# Tuning a helical minibinder against a cAMP-binding domain

The target is a cAMP-binding domain from Bacteroidota, of the kind found in CRP and in the regulatory subunits of cAMP-dependent protein kinases. Its binding site is mostly helical, a hydrophobic stretch bordered by polar side chains, with strands and loops at one end.

Target sequence: MRIIDYLKSLYPINDEVEFFFAKMAETKSYSKGEIIFSPDSYLRHVYFIESGFTRIYYNKGDRDVTHYFFGPDTFGTGIESLFYQKPSVFGFQALSDTVVMAIPFLAIKELAETNITMNHIIQKILLDSLISFSRRFYNMQFETASERYQSLMLENPALFQQATLGHIASYLGVSQQTLSVIRGLK

The 66-residue minibinder lays its second helix along this site.

Starting sequence: MTKEEREQAIKDLKQGVKDNKQTAKDIREYGNDGDDETKLHLFAYIIYFMRMIIYFLYKEQEILRN

The predicted pose of the binder on its target:
């Protein structure tokens, strides 16, 4: 959905917040496979996904490991680079034709420091992200690969049509061969 | 959220950051699972999200005082 419609679904927003996004957000399109940013980049924007699927990944030797998937109505970024001015551990890649709204992070942060509506919106988005990443840690720590597969299927079934088996396997912490066995059992 | 609830949330998040830093330390020293790098990156992000929430809770307090 459009970013403003998504934000209205979270919290009542006022004209100042609407004007901010109309002024500061920039629509960008990416083709399937296109790299939005590379590992070790210094980032200035947060990306809201209006349509399409993406991943963040890190490099491990000669291969990459999918760290997280981002679908429609989510924010993707390298938060350590935005908030702490560090090089991003992760790259960000389109897995399908993707449309995003790119918003300067510093502008978001400055508005949220003085506008109570934006402050509450940012808190909500951060809390949802904390819960999601905590659940992913729980799954990696305490679930079998088969259980992690089932959790992914329930949370994001459309992803299985967009991501490669290699992306999904590295996300689940298994080989592609193991993933094929797990899929056959379910 | 009341002022008291916000203050308690800040205290809880600060304790969560401390606890997660200790867990990440243990993984680095004693971990031998092939998934350890992914888990350490997850902990880093969890800690970053907690710290960012604390930051905006403090800014909320400042907004509401004015």
């Amino acid at each position: 959905m459009r970013i403003i419609d998504y934000l209205k679904s979270l919290y009542p927003i006022n004209d100042e917040v609407e004007f901010f996004f109309a002024k500061m957000a920039e629509t960008k399109s990416y083709s399937k496979g296109e790299i939005i940013f590379s590992p070790d980049s210094y980032l200035r924007h947060v990306y809201f996904i209006e349509s399409g699927f993406t991943r963040i990944y890190y490099n491990k030797g000669d291969r990459d490991v999918t760290h997280y998937f981002f679908g429609p109505d989510t924010f993707g970024t390298g938060i350590e680079s935005l908030f702490y001015q560090k090089p991003s551990v992760f790259g960000f890649q389109a897995l399908s034709d993707t449309v995003v709204m790119a918003i300067p992070f510093l502008a978001i942060k400055e508005l949220a420091e003085t506008n109570i509506t934006m402050n509450h919106i940012i808190q909500k988005i951060l809390l949802d992200s904390l819960i999601s990443f905590s659940r992913r840690f729980y799954n990696m720590q305490f679930e079998t690969a088969s259980e992690r597969y089932q959790s992914l299927m329930l949370e994001n079934p459309a992803l299985f049509q967009q991501a490669t088996l290699g992306h999904i396997a590295s996300y689940l912490g298994v080989s592609q061969q193991t993933l094929s066995v797990i899929r056959g059992l379910k | 959220m009341t002022k008291e609830e916000r203050e308690q949330a800040i205290k809880d998040l600060k304790q969560g950051v401390k606890d997660n830093k200790q867990t990440a330390k243990d993984i680095r020293e004693y971990g031998n699972d092939g998934d350890d790098e992914t888990k350490l990156h997850l902990f880093a992000y969890i800690i970053y999200f907690m710290r960012m929430i604390i930051y905006f809770l403090y800014k909320e307090q400042e907004i509401l005082r004015n």

All structures here, and all verdicts on whether a substitution helps, hurts or makes no difference, come from computation rather than experiment. Each mutant is built on and compared with the reference, the best design so far, beginning with the starting sequence.

## Along the binding helix

I63M leaves the ranking about where it was. Near the binder's C-terminus, I63 rests against target E113, T114, I116 and N119. Methionine, also nonpolar but more flexible, keeps these neighbours and reaches target N115, while binder L64 slips away from target I116. The reference keeps isoleucine.

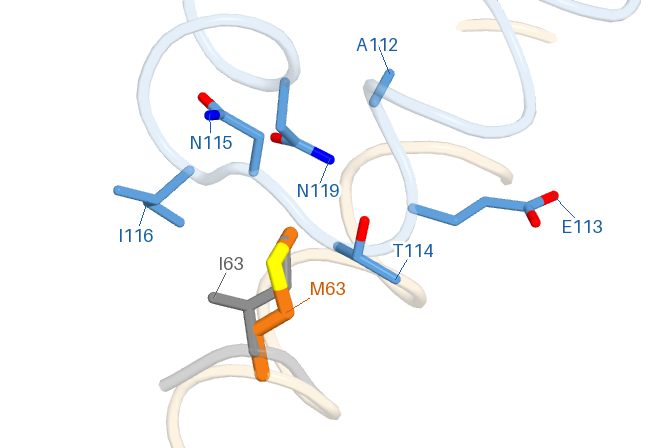
I63M beside target A112, E113, T114, N115, I116 and N119, with the old side chain in gray, the new one in orange and target residues in blue. Dashes in these pictures mark polar contacts in a single prediction; the text goes by what most predictions agree on, which may be fewer bonds.

Y45N with M50R comes out level and is not kept. Midway along the binder helix, Y45 lies against target I79, E80, F90 and F133, hydrogen bonding to E80 and the I79 backbone. Asparagine retains the aromatic neighbours and bonds to target H67 instead. At binder position 50, arginine meets target L130 as methionine does, but brings a charge to that nonpolar contact.

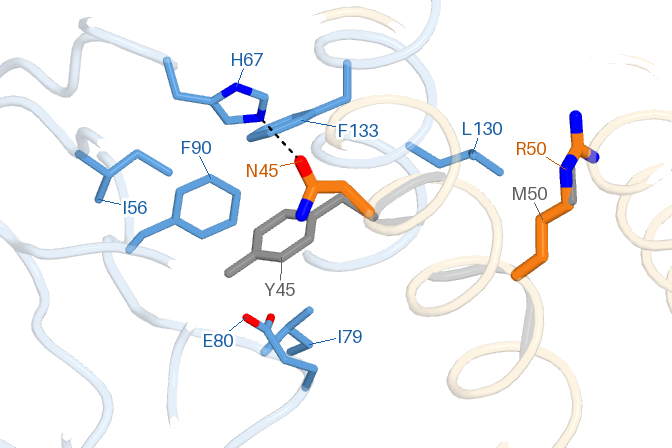
Y45N and M50R among target H67, I79, E80, F90, L130 and F133.

R51K makes no real difference to the prediction. Either positively charged side chain only grazes target Y84, so the interface changes little and arginine stays.

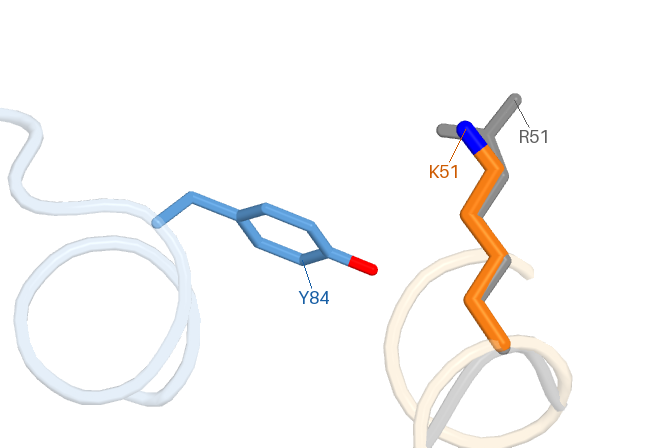
R51K next to target Y84.

Y45H also ranks alongside the reference. Histidine gives up tyrosine's bonds to target I79 and E80, forms one with H67 and still meets F90 and F133. The exchange of polar partners appears roughly even, and it is not adopted.

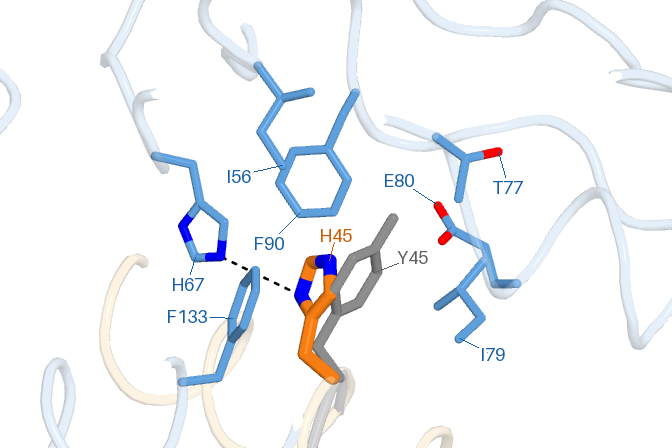
Y45H with target H67, I79, E80, F90 and F133.

R51W with I63K falls far behind in the prediction. No reliable bound arrangement emerges, so the new contacts are unknown. Tryptophan may be too bulky beside target Y84, or lysine may poorly replace isoleucine against target I116, but the pair cannot separate these possibilities.

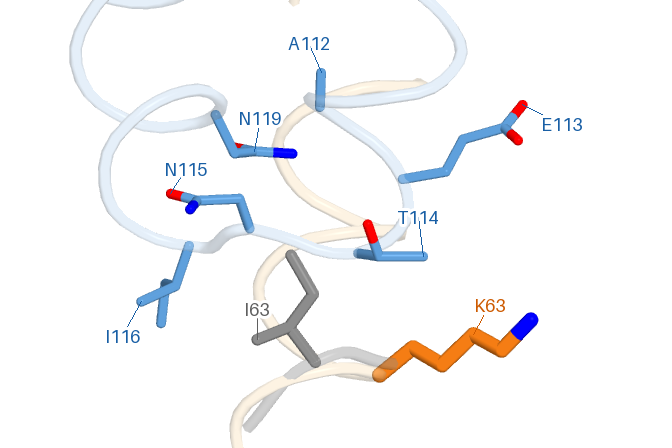
I63K near target E113, T114, I116 and N119.

With F56D and E60T, the modelled interface deteriorates sharply. In the reference, binder F56 nestles among target K109, A112, I122 and L126, while binder E60 hydrogen bonds to target H120 and Q123. The mutant sits differently, with D56 just brushing target Y84 and T60 skimming target A112, E113 and N119. Aspartate probably suits the largely nonpolar pocket badly, and threonine may be too short for glutamate's bonds.

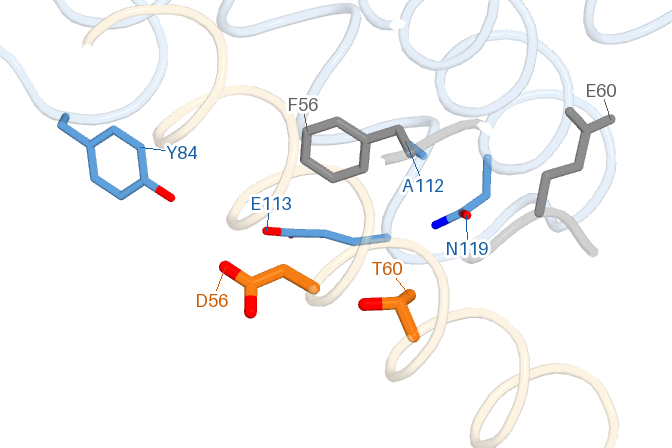
F56D and E60T with target Y84, A112, E113 and N119, the old binder laid onto the new pose.

## The start of the helix and the target's strands

Together, G34D, H41L and Y45D leave predicted binding essentially unchanged. In the binder's loop, D34 turns a faint contact with target K60 into a backbone hydrogen bond. Binder L41 takes over histidine's place against target Y58, V89 and F90. Binder D45 bonds to target H67 and, of tyrosine's partners, keeps only F133. None of the three is carried forward.

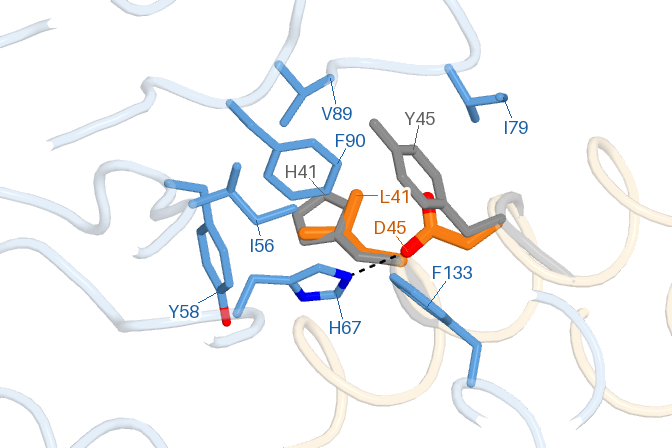
Y45D and H41L among target Y58, H67, I79, V89, F90 and F133.

The mutant carrying T38W and H41E ties with the reference, which stays in place. Tryptophan loses threonine's hydrogen bonds to target Y58 but covers F137 as well as M140. Glutamate keeps target Y58 and lets go of V89 and F90. New packing may offset the losses, or this end of the interface may simply be tolerant.

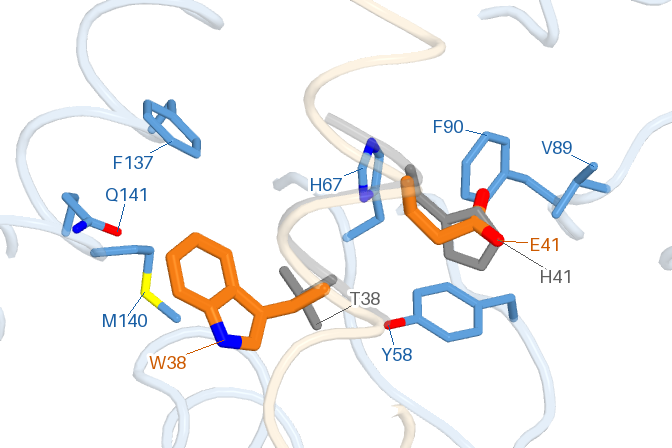
T38W and H41E with target Y58, V89, F90, F137 and M140.

## The middle of the site and its flanks

L42E with I63K is predicted to impair binding severely. Binder L42 normally sits among target H67, F133, R136 and F137, whereas the mutant cannot be placed with confidence. Burying a carboxylate against those rings could be costly, even with an arginine nearby. However, I63K also appears in the low-ranking pair with R51W, so the drop cannot be pinned on L42E.

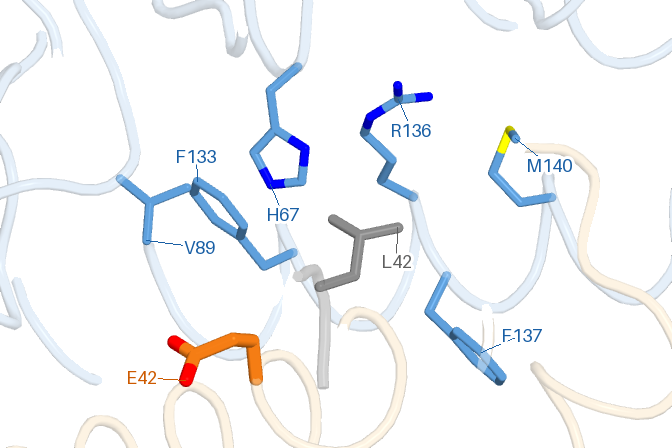
L42E laid onto the earlier design's pose, near target H67, F133, R136 and F137.

Combining F49W, F56E and E60S ranks far lower. Binder F49 ordinarily fits among target I79, L126, S129, L130 and F133, and the mutant yields no trustworthy complex to compare. Tryptophan might crowd that space, glutamate puts a charge where binder F56 meets nonpolar residues, and serine may fall short of target H120 and Q123. Any of these could contribute.

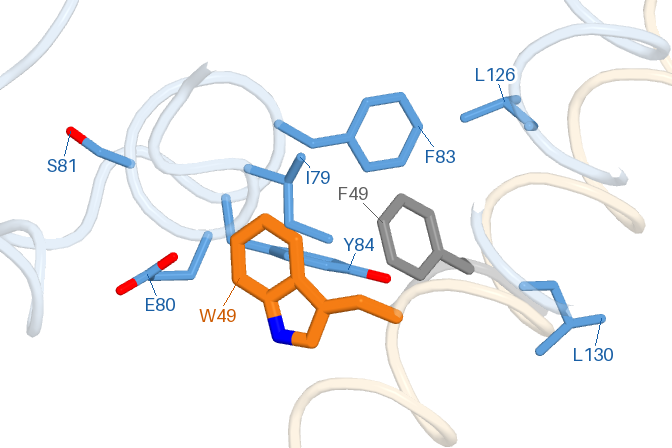
F49W laid onto the earlier design's pose, near target I79, F83, Y84, L126 and L130.

Y45N on its own comes out ahead in the prediction and becomes the reference. Asparagine hydrogen bonds to target H67 and touches F133, dropping tyrosine's contacts with I79, E80 and F90. Histidine and aspartate also bond to H67 in mutants that show no gain, so that bond is not a full explanation. A small, neutral amide may just fit best. Since Y45N with M50R only drew level, arginine at binder position 50 seems to cancel the benefit, perhaps because target L130 prefers a nonpolar partner.

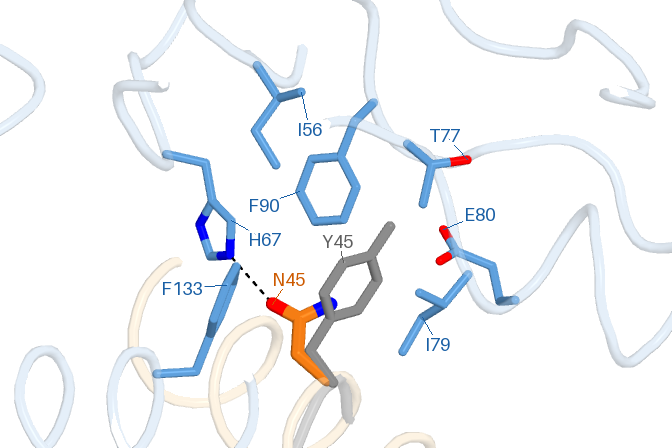
Y45N surrounded by target H67, I79, E80, F90 and F133.

T38F neither raises nor lowers the ranking appreciably. Phenylalanine holds on to target M140 but forfeits the hydrogen bonds to Y58. As with the earlier tryptophan, those bonds look dispensable, though the reference retains threonine.

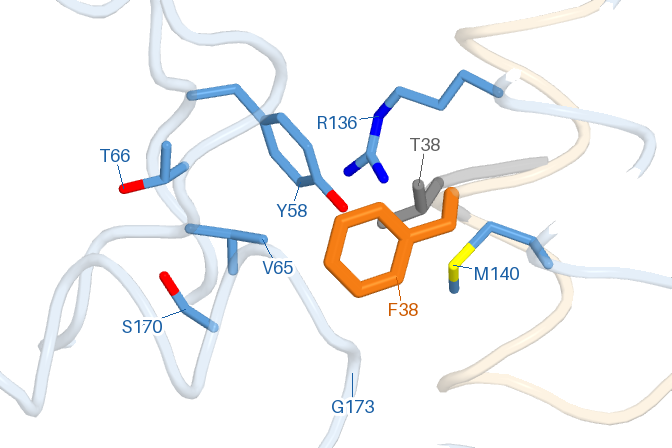
T38F near target Y58, V65, R136, M140 and G173.

With L42F, the modelled interface holds steady. The ring keeps leucine's contacts with target H67, F133, R136 and F137 and extends to M140, which binder D35 and K39 cease to touch. The position seems to have room for a larger hydrophobic residue without rewarding it, and leucine stays.

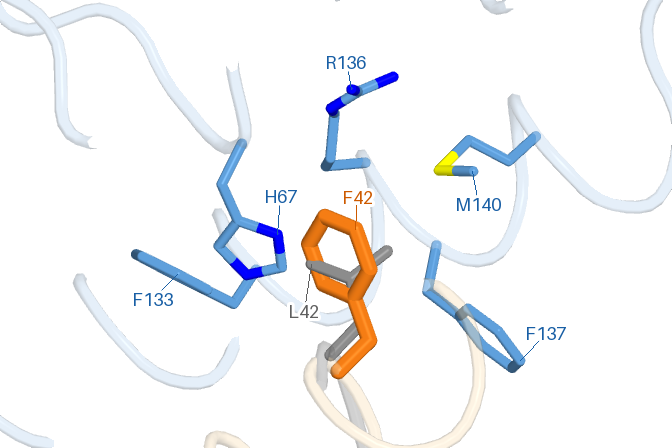
L42F among target H67, F133, R136, F137 and M140.

I53L with Y55V ranks lower. Leucine keeps target L126 but trades L130 for Q123. Binder Y55 lies against target F83 and hydrogen bonds to K109 and E113, whereas the short valine finds no lasting partner. A new salt bridge from binder K59 to target E113 does not rescue the mutant. Losing tyrosine's reach is a plausible cause, although neither substitution is tested alone.

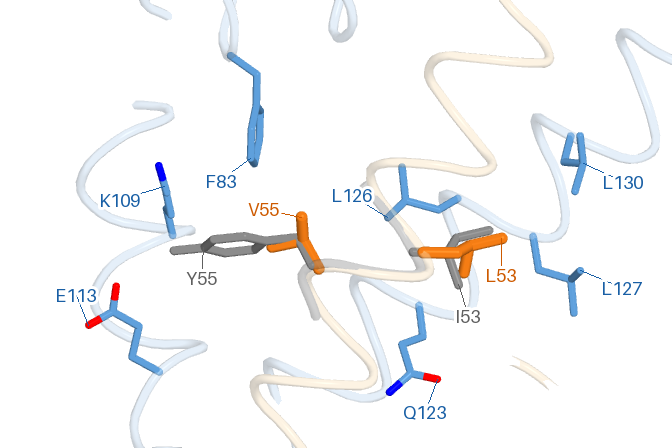
I53L and Y55V with target F83, K109, E113, Q123, L126 and L130.

## The first helix and the edges of the site

E37G with F43L is predicted to improve binding, and both enter the reference. Glycine largely gives up glutamate's contact with target Y58, while leucine replaces phenylalanine against target F137. I27, on the binder's first helix, now reaches F137 too. The smaller leucine may make room for it, or glycine may ease the turn into the second helix, so the credit stays with the pair.

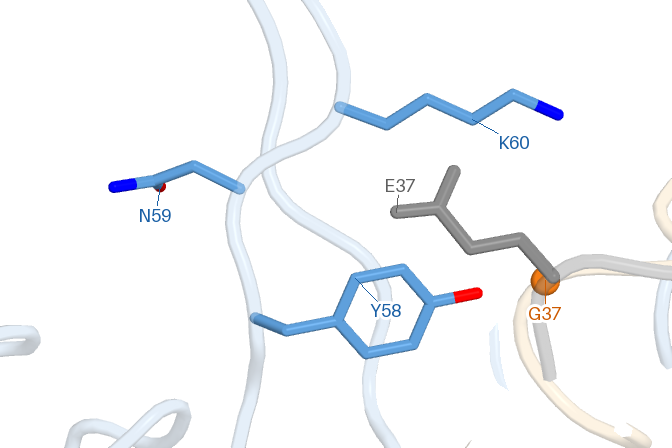
E37G beside target Y58, N59 and K60.

T23W with L64M brings no clear change in rank, and neither is kept. On the binder's first helix, threonine scarcely reaches target F137, whereas tryptophan spreads over F137, Q141 and F142. Methionine meets target I116 just as leucine does. Covering more surface does not necessarily improve a prediction.

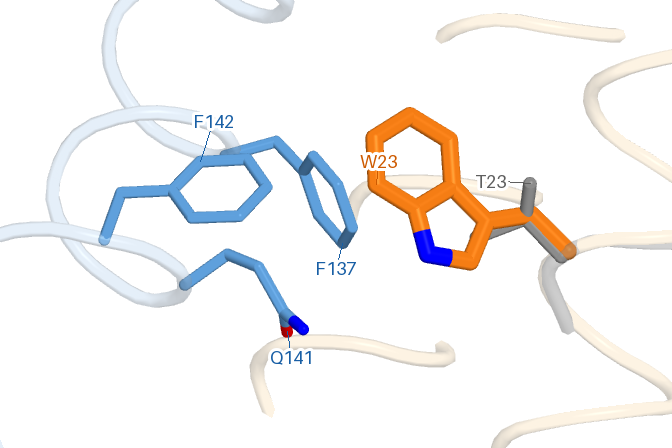
T23W with target F137, Q141 and F142.

I27Q comes out far behind in the prediction. Isoleucine's contact with target F137 disappears, and glutamine only brushes target Q141. A polar amide is probably a poor partner for that ring. The contacts alone hardly explain so large a drop, and isoleucine may also help hold the binder's helices together.

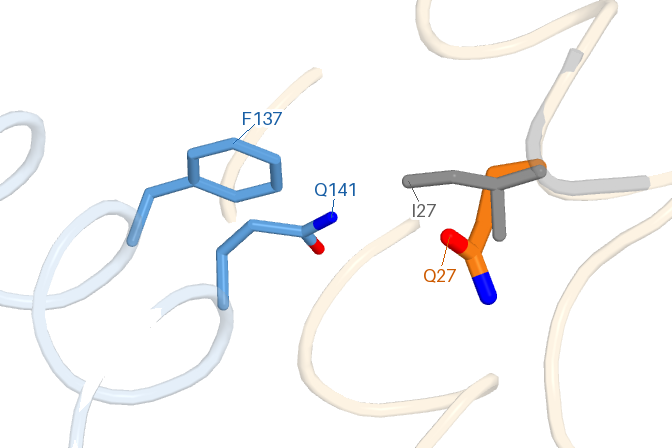
I27Q near target F137 and Q141.

With D35N, Y48T and R65E, the modelled interface improves, and all three are kept. In the binder's loop, D35 has only a glancing contact with target K60, while N35 settles against target M140 and G173. Binder T48 loses tyrosine's bond to target K86 but keeps E80 and Y84, adds I79 and F83, and hydrogen bonds to Y84. Nearby, binder R51 gains a bond to target Y84, and binder N45 a backbone bond with target E80. Binder position 65 stays clear of the target either way. A closer fit around threonine is a reasonable inference, but its share of the gain is not isolated.

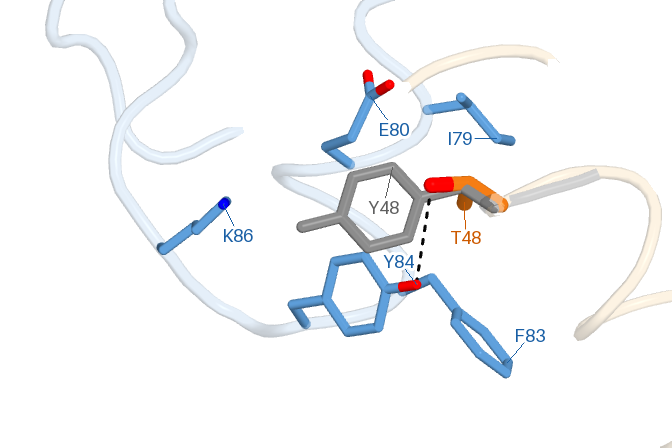
Y48T among target I79, E80, F83, Y84 and K86.

## The whole interface

The best design carries D35N, E37G, F43L, Y45N, Y48T and R65E. It ranks far higher than the start, and its interface is predicted with confidence.

Final sequence: MTKEEREQAIKDLKQGVKDNKQTAKDIREYGNDGNDGTKLHLLANIITFMRMIIYFLYKEQEILEN

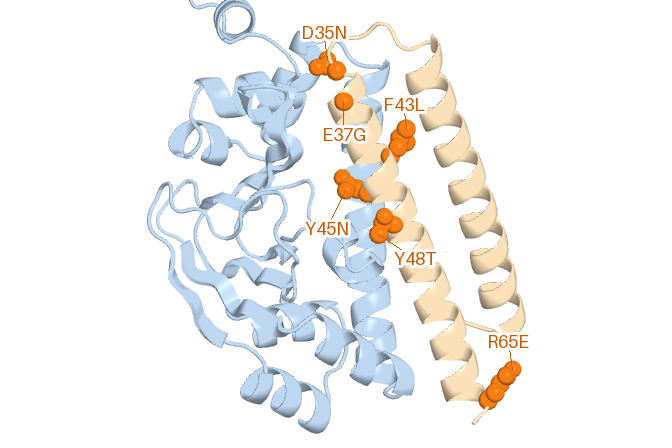
The whole final complex, with the target in pale blue, the binder in pale orange and side chains that differ from the start as orange spheres.

The predictions favor a helix with a continuous hydrophobic face. Binder L42, I46, F49, M50, M52, I53 and F56 cover the target surface running from F137 and F133 through L130 and L126 to I122. Leucine or phenylalanine serves at binder position 42, and nonpolar residues at 27 and 43 share target F137.

Beside that face, the preferred designs have small, neutral polar residues: asparagine at 45 for target H67 and E80, and threonine at 48 for target Y84. Farther along they keep longer hydrogen-bonding side chains, Y55 for target K109 and E113, and E60 for target H120 and Q123. Binder positions 38 and 41 tolerate variety, and 63 accepts isoleucine or methionine.

The clearest thing to avoid is polar glutamine at binder position 27, and arginine at 50 also appears unfavorable. With less certainty, because they occur only in combinations, the predictions disfavor acids at 42 or 56, lysine at 63, tryptophan at 49 or 51, and short side chains at 55 or 60.